# Reading the interface of a minibinder for single-stranded DNA-binding protein

The starting design is a 64-residue minibinder that lays two helices across the strands and loops of its target, a bacterial single-stranded DNA-binding protein.

Target sequence: MAFSLNKIMLIGNLGQDAETRFTTNNVSVTNFSVATTHSYKGKDGNWVNETTWHNCVSFNLSDYFKDALKKGKKFYVEGRLTKRDYTDKEGIKRYSTDVFVEKLIPLESSGGADSNYSQENSDSASNPVADDDDLPF

Starting design: NPPKTRAQYLARMDELEQIYYESRREMMEALGAGDPAGYRAAQREFMDALDQMVDLMLDWLAAQ

Here is the predicted structure of the unmutated complex.
Amino acid sequence: MAFSLNKIMLIGNLGQDAETRFTTNNVSVTNFSVATTHSYKGKDGNWVNETTWHNCVSFNLSDYFKDALKKGKKFYVEGRLTKRDYTDKEGIKRYSTDVFVEKLIPLESSGGADSNYSQENSDSASNPVADDDDLPF
Amino acid sequence: NPPKTRAQYLARMDELEQIYYESRREMMEALGAGDPAGYRAAQREFMDALDQMVDLMLDWLAAQ
């Protein structure tokens, strides 16, 4: 059986406060977007900053992180990268890339003294990970 | 109106996935446009679809 690795690691800032809901099966689902910036010198000699937005989804995230995932805050985000294509209503094939979070670490965005909270990944993931055609994740 | 067959389950999941991906695209467009109200509206649709997909999957697995 072949070994593989699917891991993405990001450091970036939240664009908006995270949104959390509980499903009827009592699974907590949290969604947020993280910005990363790539800078390079363009042909005209000016610096260009390209922002990439990463859509992040986490299951059963602790209440600590729900309170910490606020607009503008900086996080280390580690997870599994999913890449799916789909066909939109107009018949155009499009591609979507999501990060399913496995590890989340708050980072100082301005050097505050509030960095005494746990550095350990406290995601108690009960993510339904299965190798089955029936599962969308 | 839970699915009774694998075909019904997959068809319902496909409907939810379409909403999931369309609303996700709208979220990313709103971020690029600096439109927080548009982002929040699209995110509500995204989370509604995702919530239903999780429940559909878990209900299906429990019925097997």
């Amino acid at each position: 059986m072949a070994f593989s690795l699917n891991k993405i690691m990001l450091i970036g800032n939240l664009g908006q406060d995270a949104e959390t809901r509980f499903t009827t099966n009592n699974v907590s689902v949290t969604n947020f977007s993280v910005a990363t910036t790539h800078s390079y010198k363009g042909k005209d000699g000016n610096w260009v900053n390209e922002t990439t937005w990463h859509n992040c989804v986490s299951f059963n995230l602790s209440d600590y992180f729900k309170d910490a995932l606020k607009k503008g805050k900086k996080f280390y985000v580690e997870g599994r990268l999913t890449k799916r294509d789909y066909t939109d209503k107009e018949g155009i094939k499009r591609y979507s890339t999501d990060v399913f979070v496995e590890k989340l670490i708050p980072l100082e965005s301005s050097g505050g003294a509030d960095s005494n909270y746990s550095q350990e990944n406290s995601d108690s993931a009960s993510n339904p990970v299965a190798d089955d055609d029936d599962l969308p994740f | 109106n839970p699915p009774k067959t694998r075909a019904q389950y997959l068809a319902r999941m496909d409907e939810l996935e379409q909403i999931y991906y369309e609303s996700r695209r709208e979220m990313m467009e709103a971020l690029g446009a600096g439109d927080p109200a548009g982002y929040r509206a699209a995110q509500r649709e995204f989370m509604d679809a995702l919530d239903q997909m999780v429940d559909l999957m878990l209900d299906w697995l429990a019925a097997q």

On the binder's first helix, Tyr20 and Arg24 meet target Asp98, while Met28 and Leu31 lie against target Trp53. The second helix sets Phe46, Met47 and Leu50 on a patch formed by target Val29, Asn31 and Val57, and also reaches the target's acidic C-terminal tail. All structures and binding effects described here are computed predictions, with no experimental measurement behind them.

Each mutant is built on and compared with the incumbent, the best design so far. Substitutions always refer to the binder.

## 1. Arg6Tyr and Leu50Trp

Arg6 forms a salt bridge with target Asp134, and Leu50 rests on target Val29, Val57 and Phe137. What happens when both become aromatic?

Prediction: Computed affinity falls sharply, and no reliable pose emerges. Lost charge pairing or crowding could be responsible, but the two effects cannot be separated.

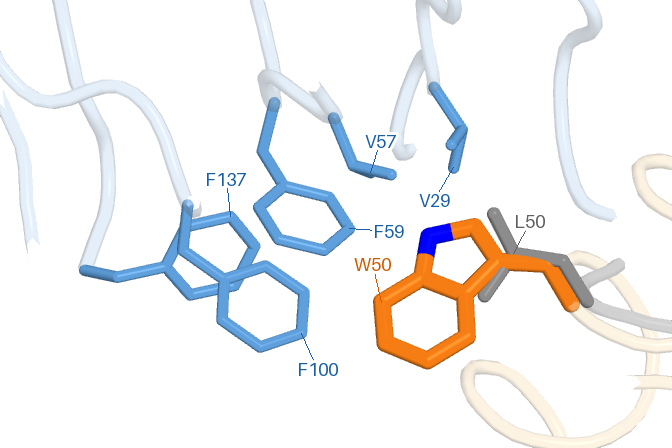
Leu50Trp is shown near target Val29, Val57 and Phe137, with the old side chain gray, the new one orange and target residues blue. Each close-up shows one of several predicted models, with close polar atoms joined by dashes; only those that persist from model to model count as bonds in the text.

## 2. Arg44Pro and Phe46Asp

In the second helix, the backbone of Arg44 hydrogen-bonds to target Arg21, and Phe46 touches target Asn31 and Val57. How do proline and aspartate fare here?

Prediction: There is a large fall in predicted affinity, with no dependable placement of the binder. Proline may distort the helix, and aspartate puts a charge where a ring used to pack; either could be costly.

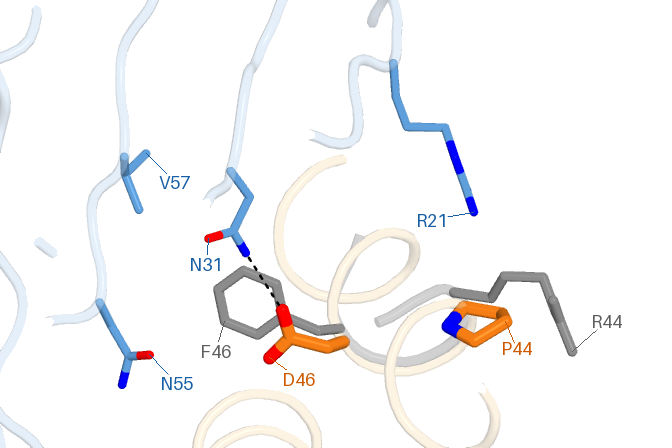
Arg44Pro and Phe46Asp appear with target Arg21, Asn31, Asn55 and Val57.

## 3. Arg24Met

Arg24 lies against target Asn55, forms a salt bridge with Asp98, and hydrogen-bonds to Ser96 and the backbone of Thr97. Can methionine take its place?

Prediction: Modelled affinity falls steeply, and the pose becomes uncertain. Methionine is long and flexible but lacks the charged, hydrogen-bonding tip that probably anchors this helix.

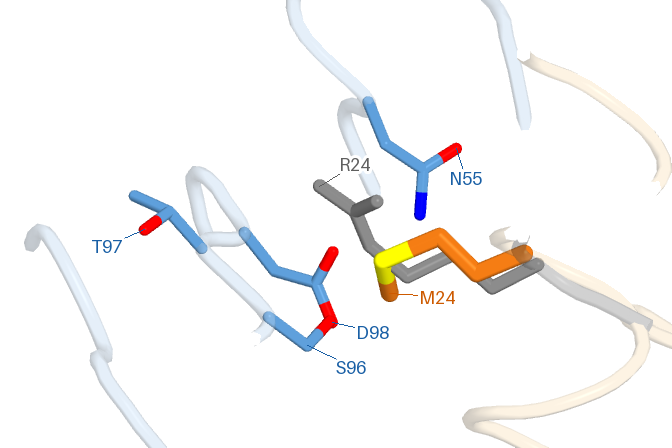
Arg24Met is overlaid on the earlier pose beside target Asn55, Ser96, Thr97 and Asp98.

## 4. Leu50Phe

Leu50 sits among target Val29, Val57 and Phe137. What does phenylalanine do in this hydrophobic patch?

Prediction: The mutant falls far below the incumbent in predicted affinity and cannot be placed reliably. Both side chains are nonpolar, so size or shape is the likely problem.

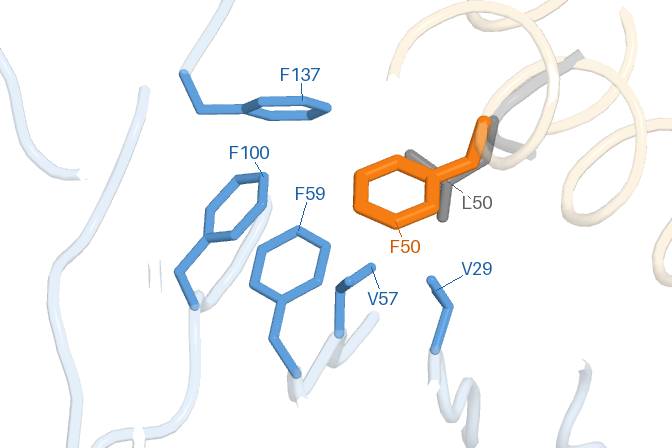
Leu50Phe is laid onto the earlier pose among target Val29, Val57, Phe59, Phe100 and Phe137.

## 5. Met57Arg

Late in the second helix, Met57 touches Pro128, Leu135, Pro136 and Phe137 of the target's tail. What follows from putting arginine there?

Prediction: Computed affinity rises greatly, making this mutant the incumbent. Arg57 forms a salt bridge with target Asp132 and contacts Val129 and Leu135, while binder Leu10, Met13 and Tyr20 gain tail contacts. A positive tip on a long aliphatic stem plausibly suits a tail that mixes acidic and nonpolar residues.

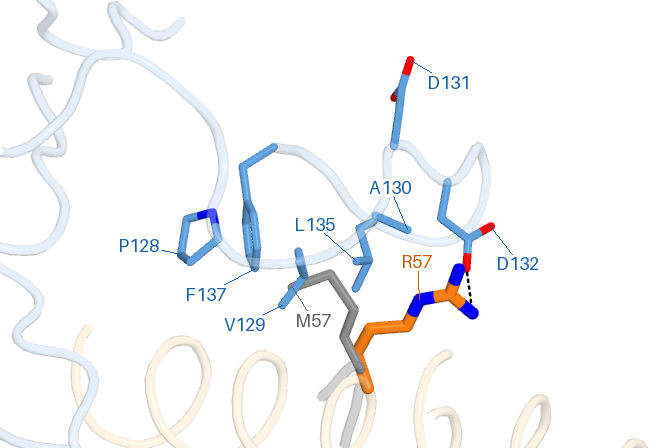
Met57Arg is shown with target tail residues including Val129, Asp132 and Leu135.

## 6. Glu17Tyr and Leu50Trp

In the incumbent, Glu17 of the first helix touches target Pro136, and Leu50 retains its hydrophobic patch. How do two larger rings compare?

Prediction: Modelled affinity falls a long way. Tyr17 adds contact with target Arg84 and Trp50 with target Phe59, but binder Arg25 leaves target Arg94 and binder Met28 leaves target Trp53. Bulk at position 50 may shift the binder, consistent with Leu50Phe, although Tyr17 could contribute.

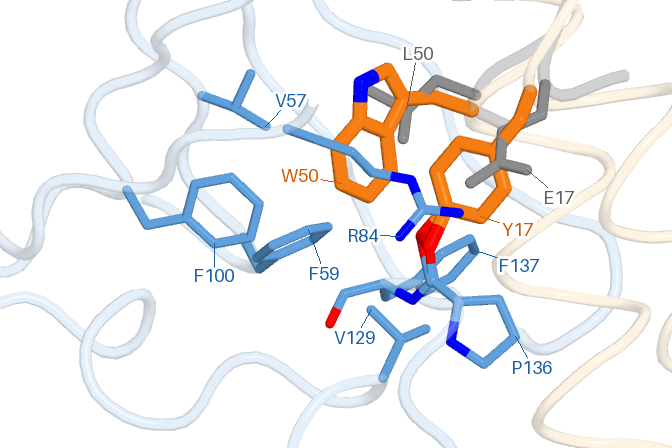
Glu17Tyr and Leu50Trp appear with target Val57, Phe59, Arg84 and Pro136.

## 7. Leu31Asp

Leu31, on the first helix, leans on target Trp53. What is the effect of aspartate here?

Prediction: A large fall in computed affinity follows. Asp31 still touches Trp53 and gains a hydrogen bond to target Ser33, but binder Met28 loses Trp53 and binder Arg24 loses its hydrogen bond to target Ser96. Shielding a charge from water beside an aromatic ring may cost more than the new bond returns.

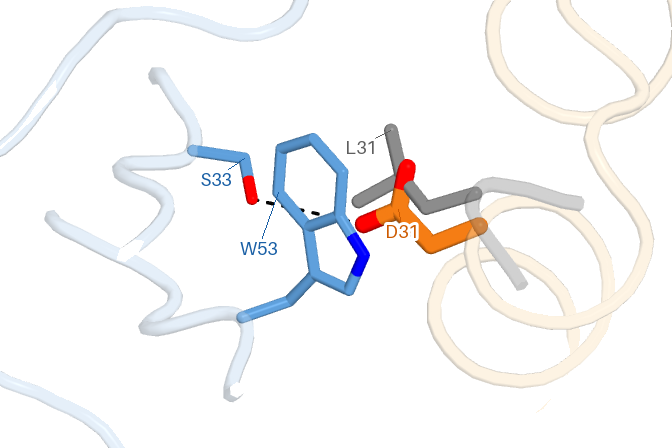
Leu31Asp is drawn beside target Ser33 and Trp53.

## 8. Arg24Ala

Arg24 ties the first helix to target Ser96, Thr97 and Asp98. How does small, helix-friendly alanine perform?

Prediction: Expected affinity falls heavily, with no trustworthy pose. A methyl group presumably cannot reach these partners, much less bond with them.

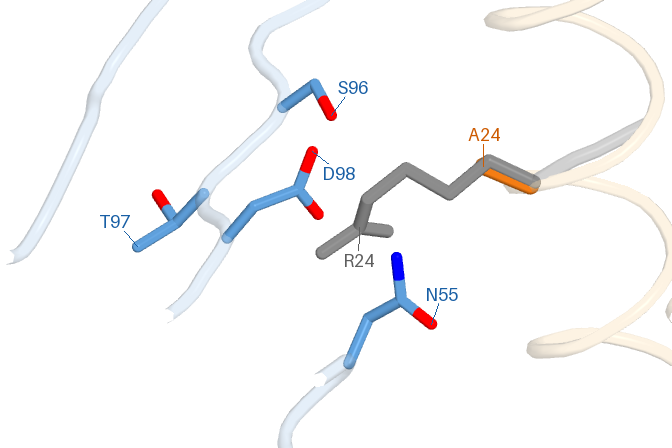
Arg24Ala is superimposed on the earlier pose with target Asn55, Ser96, Thr97 and Asp98.

## 9. Met27Ser

Met27, in the first helix, only grazes target Asn31, Ser33 and Asn55. Does changing it to serine matter?

Prediction: Modelled affinity falls sharply. Ser27 makes no lasting target contact, binder Tyr39 loses its packing against target Ser33, and binder Gln43 loses a hydrogen bond to the backbone of target Asn31. Methionine may support these neighbors, or stabilize the helix better than serine does.

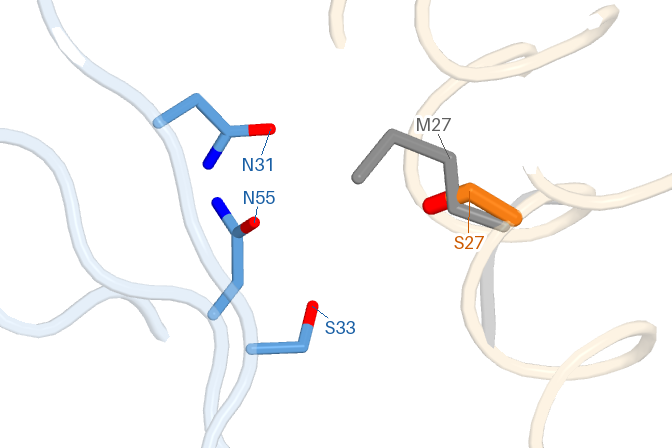
Met27Ser is shown near target Asn31, Ser33 and Asn55.

## 10. Tyr21Trp and Phe46Val

Tyr21 contacts target Arg84, Tyr86, Ser96 and Pro136, while Phe46 covers target Asn31 and Val57. What if the first grows and the second shrinks?

Prediction: The pair brings a steep fall in predicted affinity. Trp21 keeps most of its partners and reaches target Asp98, but Val46 has no stable target contact, and binder Arg24 loses its hydrogen bond to target Ser96. A gap at position 46, crowding near Arg24, or both could explain this.

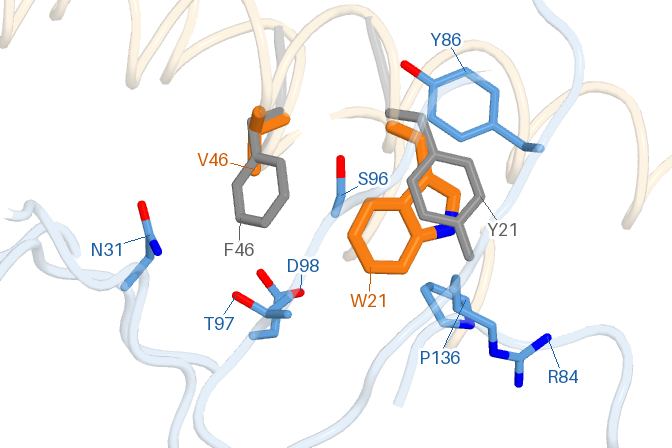
Tyr21Trp and Phe46Val appear with target Asn31, Arg84, Tyr86, Ser96 and Asp98.

## 11. Tyr20Phe

Tyr20 hydrogen-bonds to target Asp98 and touches Pro136. What comes of removing just its hydroxyl?

Prediction: Computed affinity falls greatly, and the binding pose is unresolved. Since the ring remains, the bond to Asp98 is probably the important loss.

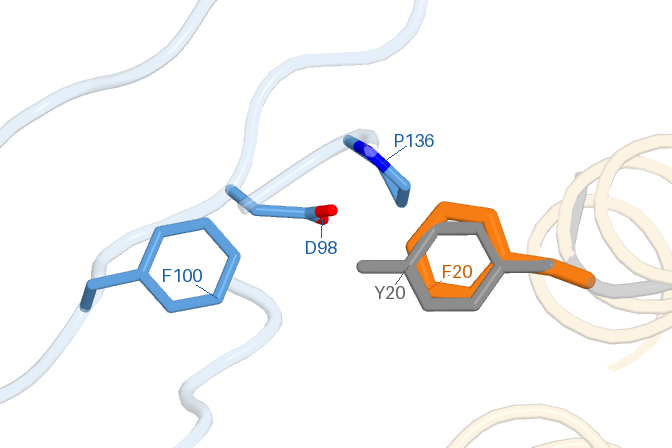
Tyr20Phe is overlaid on the earlier pose near target Asp98, Phe100 and Pro136.

## 12. Asp55Leu

From the second helix, Asp55 hydrogen-bonds to target Thr23, Thr24 and Asn25. How does similarly shaped, nonpolar leucine compare?

Prediction: Modelled affinity falls by a wide margin. Leu55 touches only target Thr24, and binder Asp59 loses its bond to target Asn25. This loop appears to need a hydrogen-bond acceptor for its side chains and backbone.

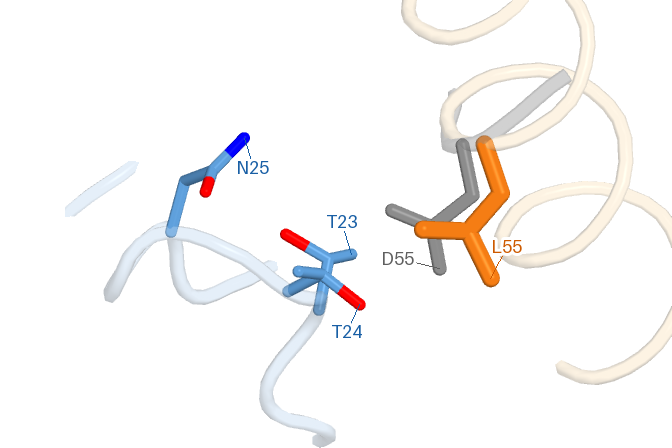
Asp55Leu is drawn with target Thr23, Thr24 and Asn25.

## 13. Leu31Gln and Asp59Asn

Leu31 contacts target Trp53, and Asp59, on the second helix, hydrogen-bonds to target Asn25. What do neutral amides do at these positions?

Prediction: Expected affinity rises, and both substitutions join the incumbent. Gln31 still touches Trp53 and Asn59 still bonds to Asn25, so the contacts do not explain the gain, and neither substitution can be credited alone.

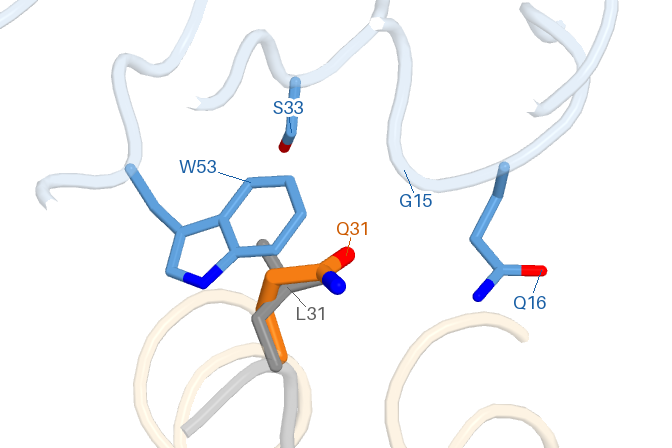
Leu31Gln is shown with target Gly15, Gln16, Ser33 and Trp53.

## 14. Gln18Lys and Arg57Leu

Gln18, on the first helix, hydrogen-bonds to the backbone of target Thr87, and Arg57 pairs with target Asp132. What happens with lysine and leucine instead?

Prediction: The fall in computed affinity is large. Lys18 finds no steady partner, and Leu57 keeps target Val129 and Leu135 but has no salt bridge. This fits a preference for arginine at position 57, though the loss at 18 may also count.

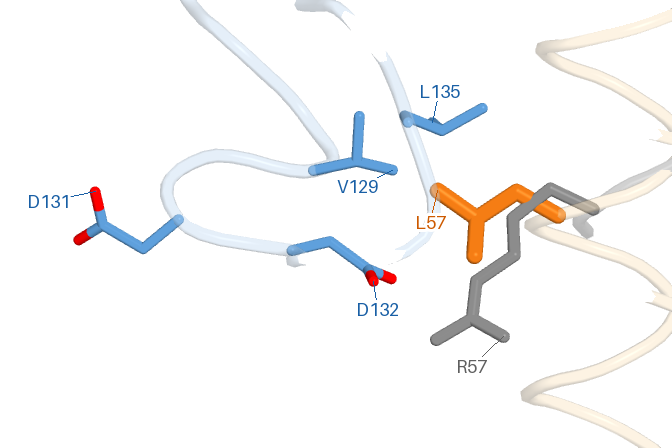
Arg57Leu appears beside target Val129, Asp131, Asp132 and Leu135.

## 15. Glu17Gln

Glu17 now hydrogen-bonds to the backbone of target Leu135 and touches Pro136. Does removing its charge make a difference?

Prediction: Modelled affinity is essentially unchanged, and the incumbent stays. Gln17 keeps Pro136 and bonds to the backbone of target Asp134 instead, suggesting that either polar side chain serves.

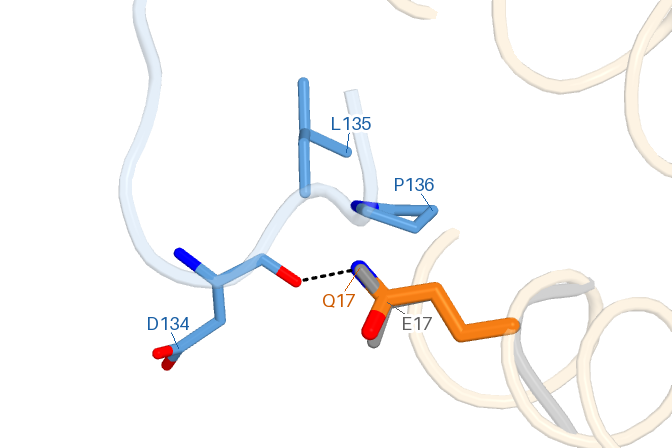
Glu17Gln is drawn near target Asp134, Leu135 and Pro136.

## 16. Asp51Leu

Asp51, one helical turn from Asp55, rests against target Thr23. How does leucine fare at this position?

Prediction: Computed affinity rises, and this mutant becomes the incumbent. Leu51 contacts target Arg21, Thr23 and Val29, while several contacts with the tail rearrange. Unlike Asp55, this aspartate has no hydrogen bonds to the target to lose, and leucine probably extends the neighboring hydrophobic patch.

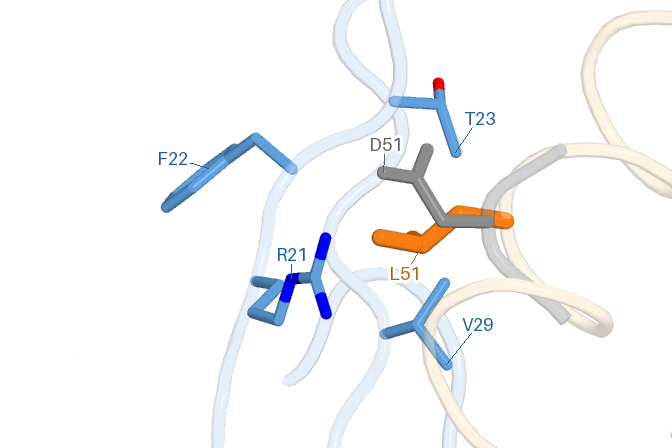
Asp51Leu is shown among target Arg21, Phe22, Thr23 and Val29.

## 17. Arg24Phe

Arg24 still touches target Asn55 and bonds to Ser96, Thr97 and Asp98. Can a flat aromatic ring replace its flat guanidinium group?

Prediction: Expected affinity falls sharply. Phe24 lies against the same residues but forms neither hydrogen bonds nor a salt bridge. Together with methionine and alanine, this suggests that the site depends on arginine's polar chemistry.

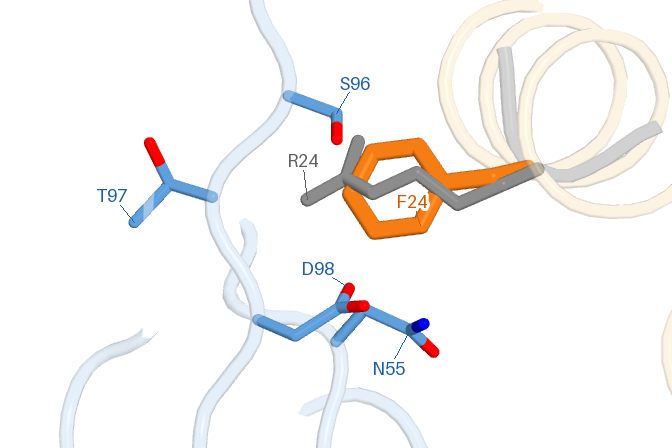
Arg24Phe appears with target Asn55, Ser96, Thr97 and Asp98.

## What the target wants from a binder

The best design is mutant 16, which carries Leu31Gln, Asp51Leu, Met57Arg and Asp59Asn. Its predicted affinity is far above that of the start, and its interface is modelled with confidence. Here binder Arg57 hydrogen-bonds to the backbone of target Asp133 and Asp134.

Final design: NPPKTRAQYLARMDELEQIYYESRREMMEAQGAGDPAGYRAAQREFMDALLQMVDLRLNWLAAQ

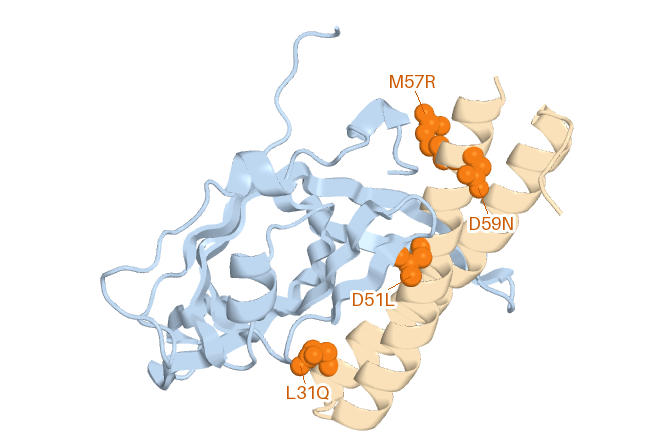
The final complex shows the target in pale blue and the binder in pale orange, with side chains that differ from the start as orange spheres.

The predictions favor a binder with specific polar anchors: Arg24 and the Tyr20 hydroxyl facing target Asp98, Asp55 facing target Thr23 to Asn25, and Arg57 against the acidic tail. Between these they favor closely fitted nonpolar side chains, with leucine at binder positions 50 and 51, methionine at 27 and probably phenylalanine at 46, which changes only in double mutants. Beside target Trp53, binder position 31 suits an uncharged residue, either leucine or glutamine, the latter tested only alongside Asn59.

They argue against stripping the anchors of their polar groups, placing an aromatic ring at 50, or putting aspartate at 31. Added hydrophobicity is predicted to help where it fits the available space and sacrifices no hydrogen bonds.